Student: An arginine on one of the target's helices lies between two acidic side chains of the binder. The target is a BRCT domain-containing protein from Clostridium thailandense, and the binder is a 66-residue minibinder.

Target: MRDGSKIKRNYEVDKEKREEDKARLELAKENIIENILENKSIVFTGDTLKSRVEMSELAIKYGGIVKSSVSKKTDILVVGENPGGKLSKAQELGIEILSEDEFLKLINRS

Starting binder: SISPAEEAEILEEVADMNIEDLEENLRDLNMLGYFPEYAQSPAFRAQYRYSLEELAKKRAEAAAQQ

The two are predicted to dock like this:
Amino acid sequence: MRDGSKIKRNYEVDKEKREEDKARLELAKENIIENILENKSIVFTGDTLKSRVEMSELAIKYGGIVKSSVSKKTDILVVGENPGGKLSKAQELGIEILSEDEFLKLINRS
Amino acid sequence: SISPAEEAEILEEVADMNIEDLEENLRDLNMLGYFPEYAQSPAFRAQYRYSLEELAKKRAEAAAQQ
């Protein structure tokens, strides 16, 4: 943790979780399965059934680049429940919007 | 380093976010920051810094309106 949010109730638990997340994402980059998302910029928003780390892992495994905010360079916004302002921004910019299920079908059906 | 135009775009994007969007944005930036290529990017660093500053600003504004 590099910012003010690093002060958490249980340092050892948070450190272990953080290290696990890092390892999953690094492994995903090393094990790209198919390049179905080849260099496409993907943003996630809202509550999805799979965790944000799991969704990001899948995007990376299929060649995608995960970003945190929507811009005109964004190729896909994947929308879960209660998406907030990222959805409105993507609609304004004409960005492709997919549900969690649509995203999963995209990468599993190439 | 980022250009003044890139900086202005990031500032505008961040300013348009409400507290919930900023919290989501920072959670994603924290996760992505585990990768060196993200953490070393000037655009990533700017997004992170400006998001922290804007969240603090909006939280203070919300507290002042109660």

How does that arginine fit into the interface?

Tutor: All the structures and binding outcomes here are computed, not measured. The arginine is the target's Arg52, which, like its Lys86, forms salt bridges with Glu24 and Asp28 on the binder's second helix. Further along, binder residues 31 to 35 lie against the target's helices and a neighboring loop.

Student: Each variant is compared with the working design, the best so far. What does Glu24 to Gln do?

Tutor: It is predicted to be deleterious. Besides its salt bridges, Glu24 hydrogen-bonds to the target's Thr45 and Gly46 backbone. Gln is similar in size but holds no steady contact, which suggests that the charge anchors this side chain.

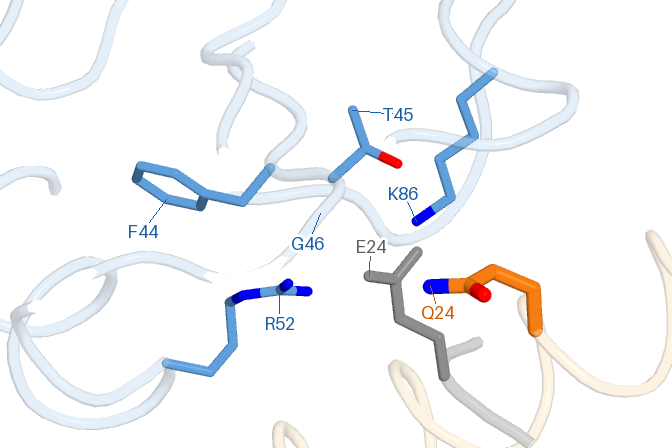
Glu24 to Gln near the target's Thr45, Arg52 and Lys86, with the old side chain gray, the new one orange and target residues blue. Dashes in these pictures mark polar contacts in a single prediction; only those that persist from model to model count as bonds in the text.

Student: What about Ala39 to Gln?

Tutor: The mutation is predicted to be neutral. Neither side chain steadily touches the target, so the working design keeps Ala.

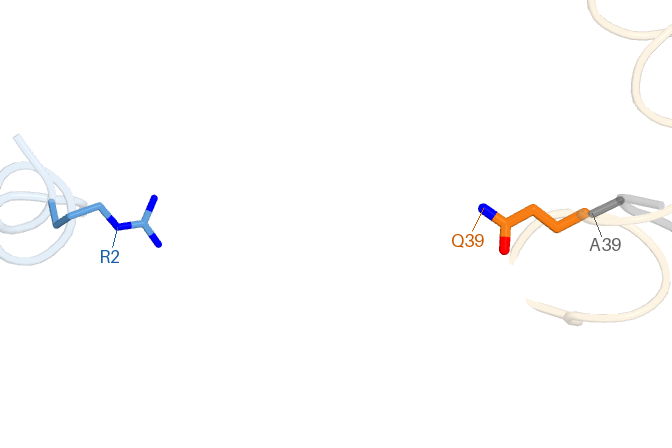
Ala39 to Gln, with the target's Arg2.

Student: And Glu24 to Lys with Tyr34 to Phe?

Tutor: That pair is computed to be strongly unfavorable, and no reliable bound arrangement emerges. Lys would bring positive charge toward the target's Arg52 and Lys86, a plausible cause. However, Tyr34, which rested against the target's Arg18 and Lys22, loses its hydroxyl at the same time.

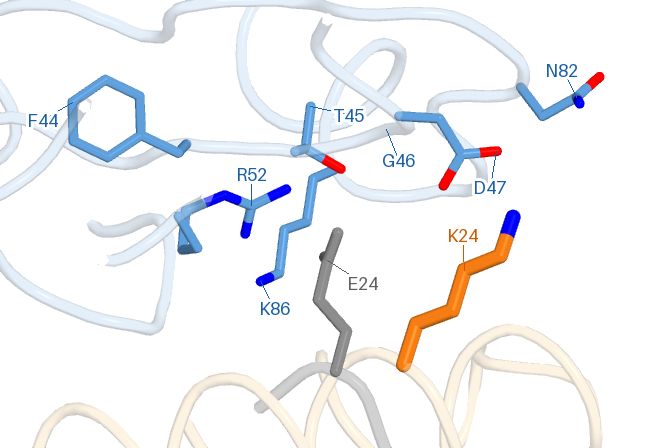
Glu24 to Lys near the target's Thr45, Arg52 and Lys86.

Student: How do Asp28 to Glu and Leu29 to Phe fare?

Tutor: They are predicted to be strongly deleterious, leaving the binder's placement uncertain. Both original residues touch the target's Ser68. Two larger side chains might crowd that loop, but this variant cannot separate their effects.

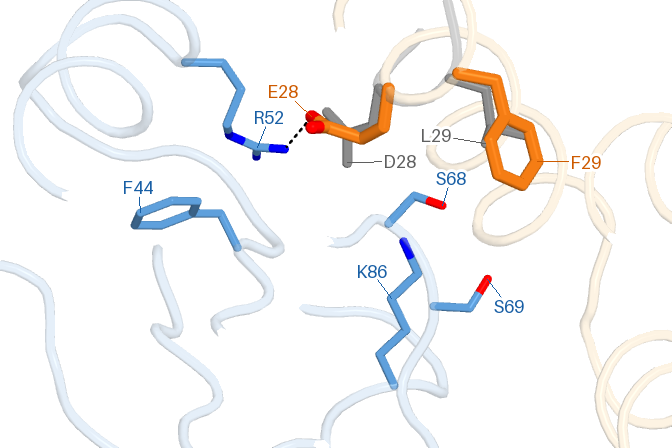
Asp28 to Glu and Leu29 to Phe around the target's Arg52, Ser68 and Lys86.

Student: Suppose Asp28 goes to Thr and Leu29 to Val?

Tutor: The result is computed to be unfavorable. Thr28 hydrogen-bonds to the target's Arg52 but cannot form Asp's salt bridges, and Val29 only grazes Ser68. The binder's Met31 also loses touch with Arg52. Lost charge and looser packing could both contribute.

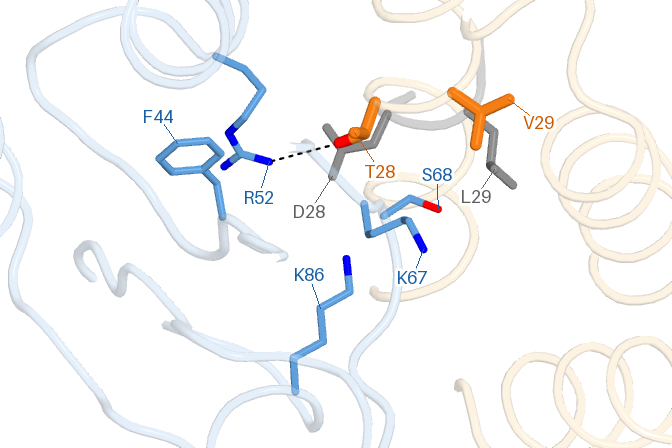
Asp28 to Thr and Leu29 to Val near the target's Arg52, Ser68 and Lys86.

Student: What of Asp28 to Glu with Tyr48 to Phe?

Tutor: This combination is predicted to be neutral and is not kept. Glu28 retains the bridge to the target's Arg52, though not to Lys86, and position 48 has no steady contact either way. Since Glu28 is tolerated here, Phe29 becomes the likelier problem in the earlier pair.

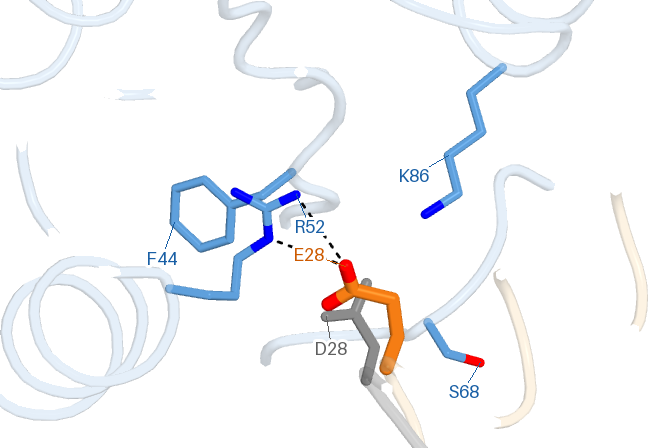
Asp28 to Glu beside the target's Arg52, Ser68 and Lys86.

Student: Does Gly33 to Gln change anything?

Tutor: It is predicted to be neutral. Although it sits on the binder's second helix, neither residue engages the target.

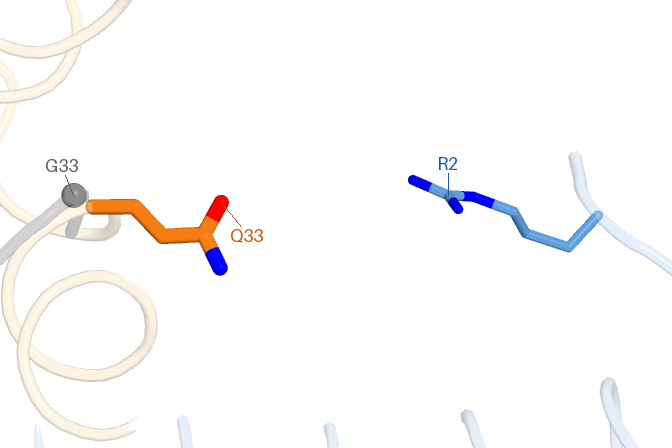
Gly33 to Gln, with the target's Arg2.

Student: And Gln47 to Arg, on the fourth helix?

Tutor: Here too the prediction is neutral. Gln hydrogen-bonds to the target's Ser69, whereas Arg only brushes it, so that bond appears dispensable.

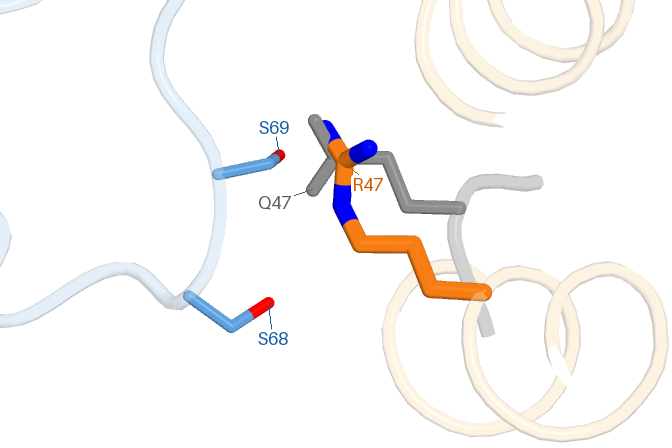
Gln47 to Arg near the target's Ser68 and Ser69.

Student: What happens with Gly33 to Val?

Tutor: The change is computed to be neutral. Val finds no lasting target contact either, and Gly stays.

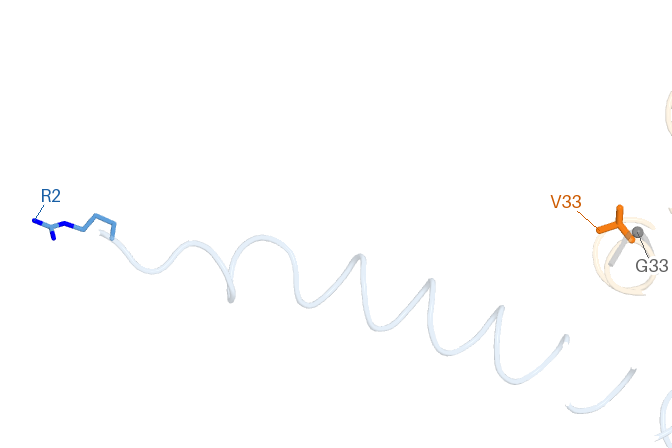
Gly33 to Val, with the target's Arg2.

Student: How about Met17 to Ala?

Tutor: That is predicted to be beneficial, and it enters the working design. Met17, in a binder loop, only skims the target's Ser69, and Ala makes no steady contact. Meanwhile, the binder's Asn25 trades its hydrogen bond to Ser68 for bonds to Ser69 and Lys86. The smaller residue may let the second helix settle differently.

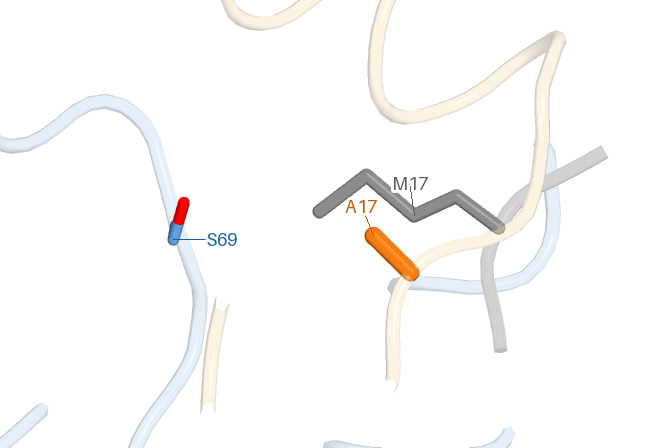
Met17 to Ala near the target's Ser69.

Student: What about Asp16 to Gln together with Glu24 to Gln?

Tutor: The pair is computed to be strongly unfavorable, with no dependable model of the complex. In the working design, Asp16 forms a salt bridge with the target's Lys89. Gln24 was already unfavorable alone, and removing another acid probably compounds the loss.

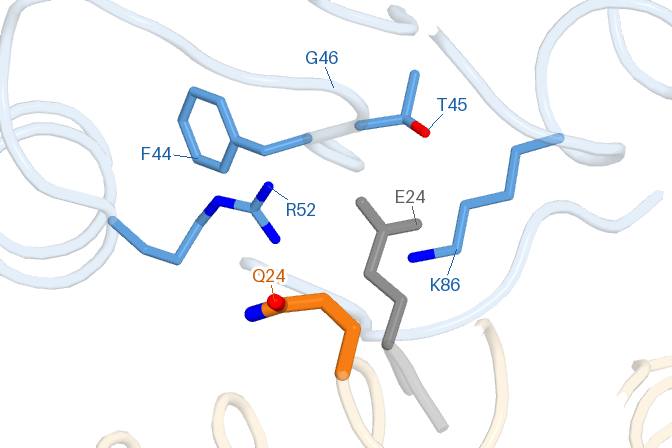
Glu24 to Gln beside the target's Thr45, Arg52 and Lys86.

Student: And Glu13 to Ile with Phe35 to Leu?

Tutor: Together they are predicted to be beneficial, and both are carried forward. Glu13 hydrogen-bonded to the target's Ser71, while Ile lightly touches Ser69, Val70 and Ser71. Phe35 by now rested on the target's Ile60, whereas Leu lies against its Leu25 and Glu26. The binder's Leu32 and Tyr34 also gain packing, though its Glu9 loses a salt bridge. The hydrophobic stretch may sit better, but neither mutation can be credited alone.

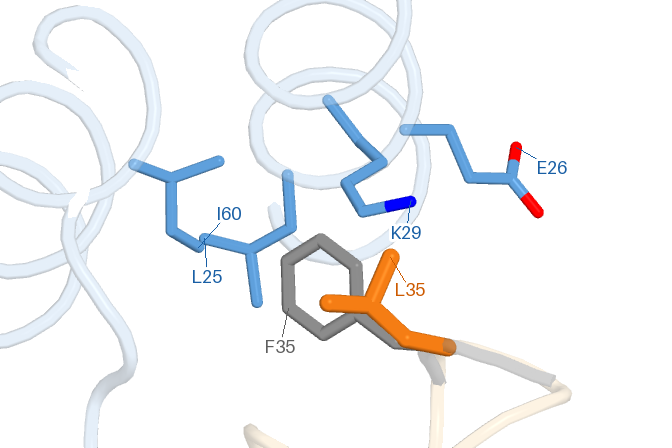
Phe35 to Leu near the target's Leu25, Glu26 and Ile60, with the old binder laid onto the new pose.

Student: What do the binder's Asp21 to Tyr and Met31 to Ile do?

Tutor: They are predicted to be deleterious. Tyr21 leans on the target's Gly85 and Lys86 but gives up Asp's hydrogen bond to the Gly85 backbone. Met31 spans the target's Leu25, Arg52, Val53 and Ser56, while the shorter, branched Ile reaches just Arg52 and Val53. The binder's Asp16 also loses its salt bridge. Either mutation could be responsible.

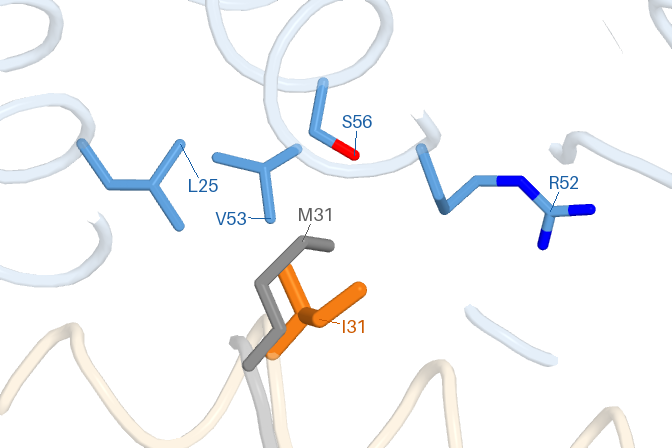
Met31 to Ile among the target's Leu25, Arg52, Val53 and Ser56.

Student: And Asp21 to Glu with Glu24 to Phe?

Tutor: This variant is computed to be strongly unfavorable. Glu21 preserves the bond to the target's Gly85, but Phe24 merely rests on Arg52, with all of Glu24's polar interactions gone. The binder's Asp28 loses its bridge to Lys86 as well. The contacts point toward position 24, where a nonpolar ring is a poor match for a charged site.

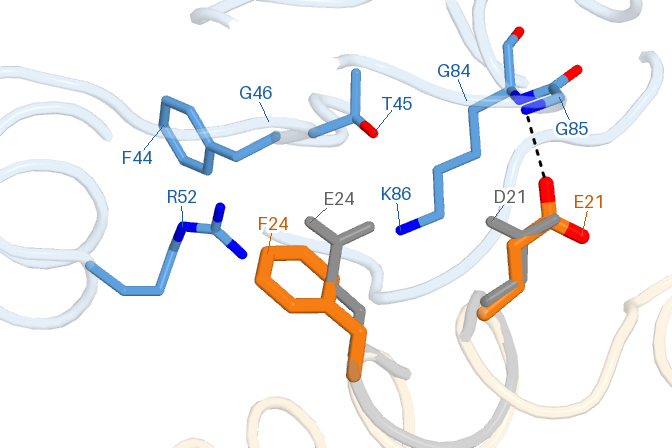
Glu24 to Phe and Asp21 to Glu near the target's Thr45, Arg52, Gly85 and Lys86.

Student: How does Asn25 to Phe turn out?

Tutor: By itself it is predicted to be strongly deleterious, and the binder has no convincing placement. Asn25 hydrogen-bonds to the target's Ser69 and Lys86. Phe cannot replace those bonds and may be too bulky to fit there.

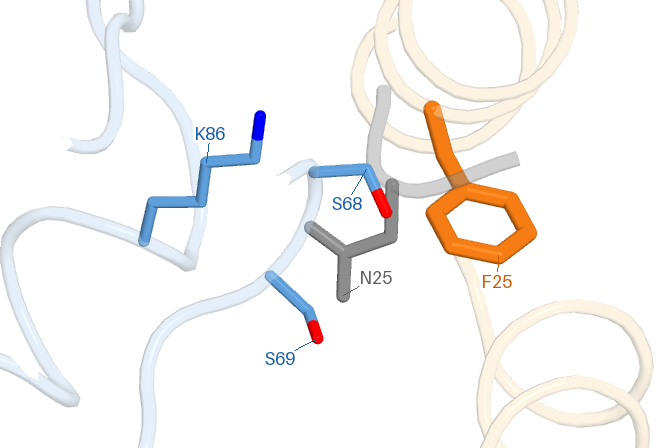
Asn25 to Phe beside the target's Ser68, Ser69 and Lys86.

Student: What about Leu35 to Gln?

Tutor: It is computed to be unfavorable. Gln still touches the target's Leu25 but loses Glu26. A polar amide probably covers this greasy spot less well than Leu does.

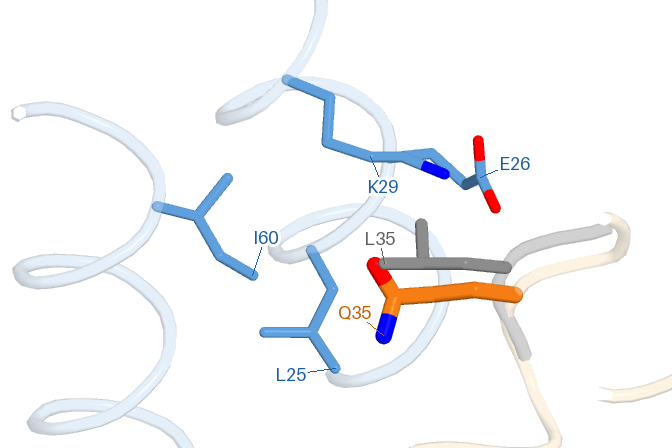
Leu35 to Gln near the target's Leu25 and Glu26.

Student: And Leu29 to Met?

Tutor: Met is predicted to be beneficial and joins the working design. Leu sat against the target's Ser68, and Met touches it only faintly, so the contacts do not explain the gain.

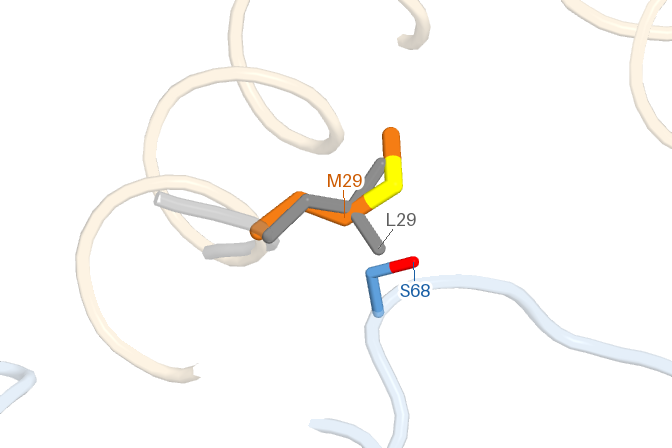
Leu29 to Met beside the target's Ser68.

Student: What comes of Glu37 to Asp with Gln47 to Leu?

Tutor: The pair is computed to be favorable, and both are kept. Asp37 holds the salt bridge to the target's Lys29 without Glu's packing against it. Leu47 gives up the hydrogen bond to Ser69 and just grazes Ser68 and Ser69. Neither change offers an obvious reason for the improvement.

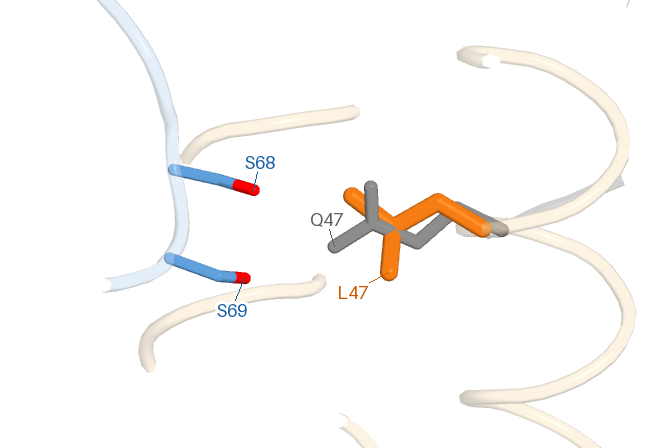
Gln47 to Leu near the target's Ser68 and Ser69.

Student: Which design is best overall?

Tutor: The one carrying Glu13 to Ile, Met17 to Ala, Leu29 to Met, Phe35 to Leu, Glu37 to Asp and Gln47 to Leu. It is predicted to bind far better than the starting binder, and its interface is modelled with confidence.

Final binder: SISPAEEAEILEIVADANIEDLEENLRDMNMLGYLPDYAQSPAFRALYRYSLEELAKKRAEAAAQQ

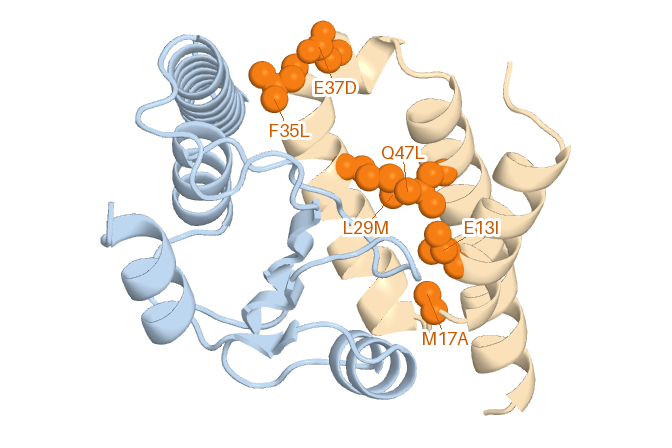
The final complex, with the target pale blue, the binder pale orange and the side chains that differ from the start as orange spheres.

Student: So what does this target want from a binder?

Tutor: The predictions favor acids facing its Arg52 and Lys86: Glu at binder position 24 above all, and Asp at 28, where Glu can be tolerated. Beside them, they favor a small polar Asn25 for the target's Ser69 and Lys86, and Asp21 bonding to the Gly85 backbone. The binder's Glu9, Asp16 and Asp37 meet outlying lysines, though their individual value is untested.

Nonpolar packing completes the modelled interface, with binder Met31 and Leu35 around the target's Leu25, and Leu32 against its Val66 and Lys67. Ala17 and Met29 are each favored despite little direct contact, while positions 33 and 39 seem indifferent to the mutations tried. The predictions argue against removing or reversing the charge at 24, putting a bulky ring at 25 or probably 29, and replacing Leu35 with a polar residue such as Gln.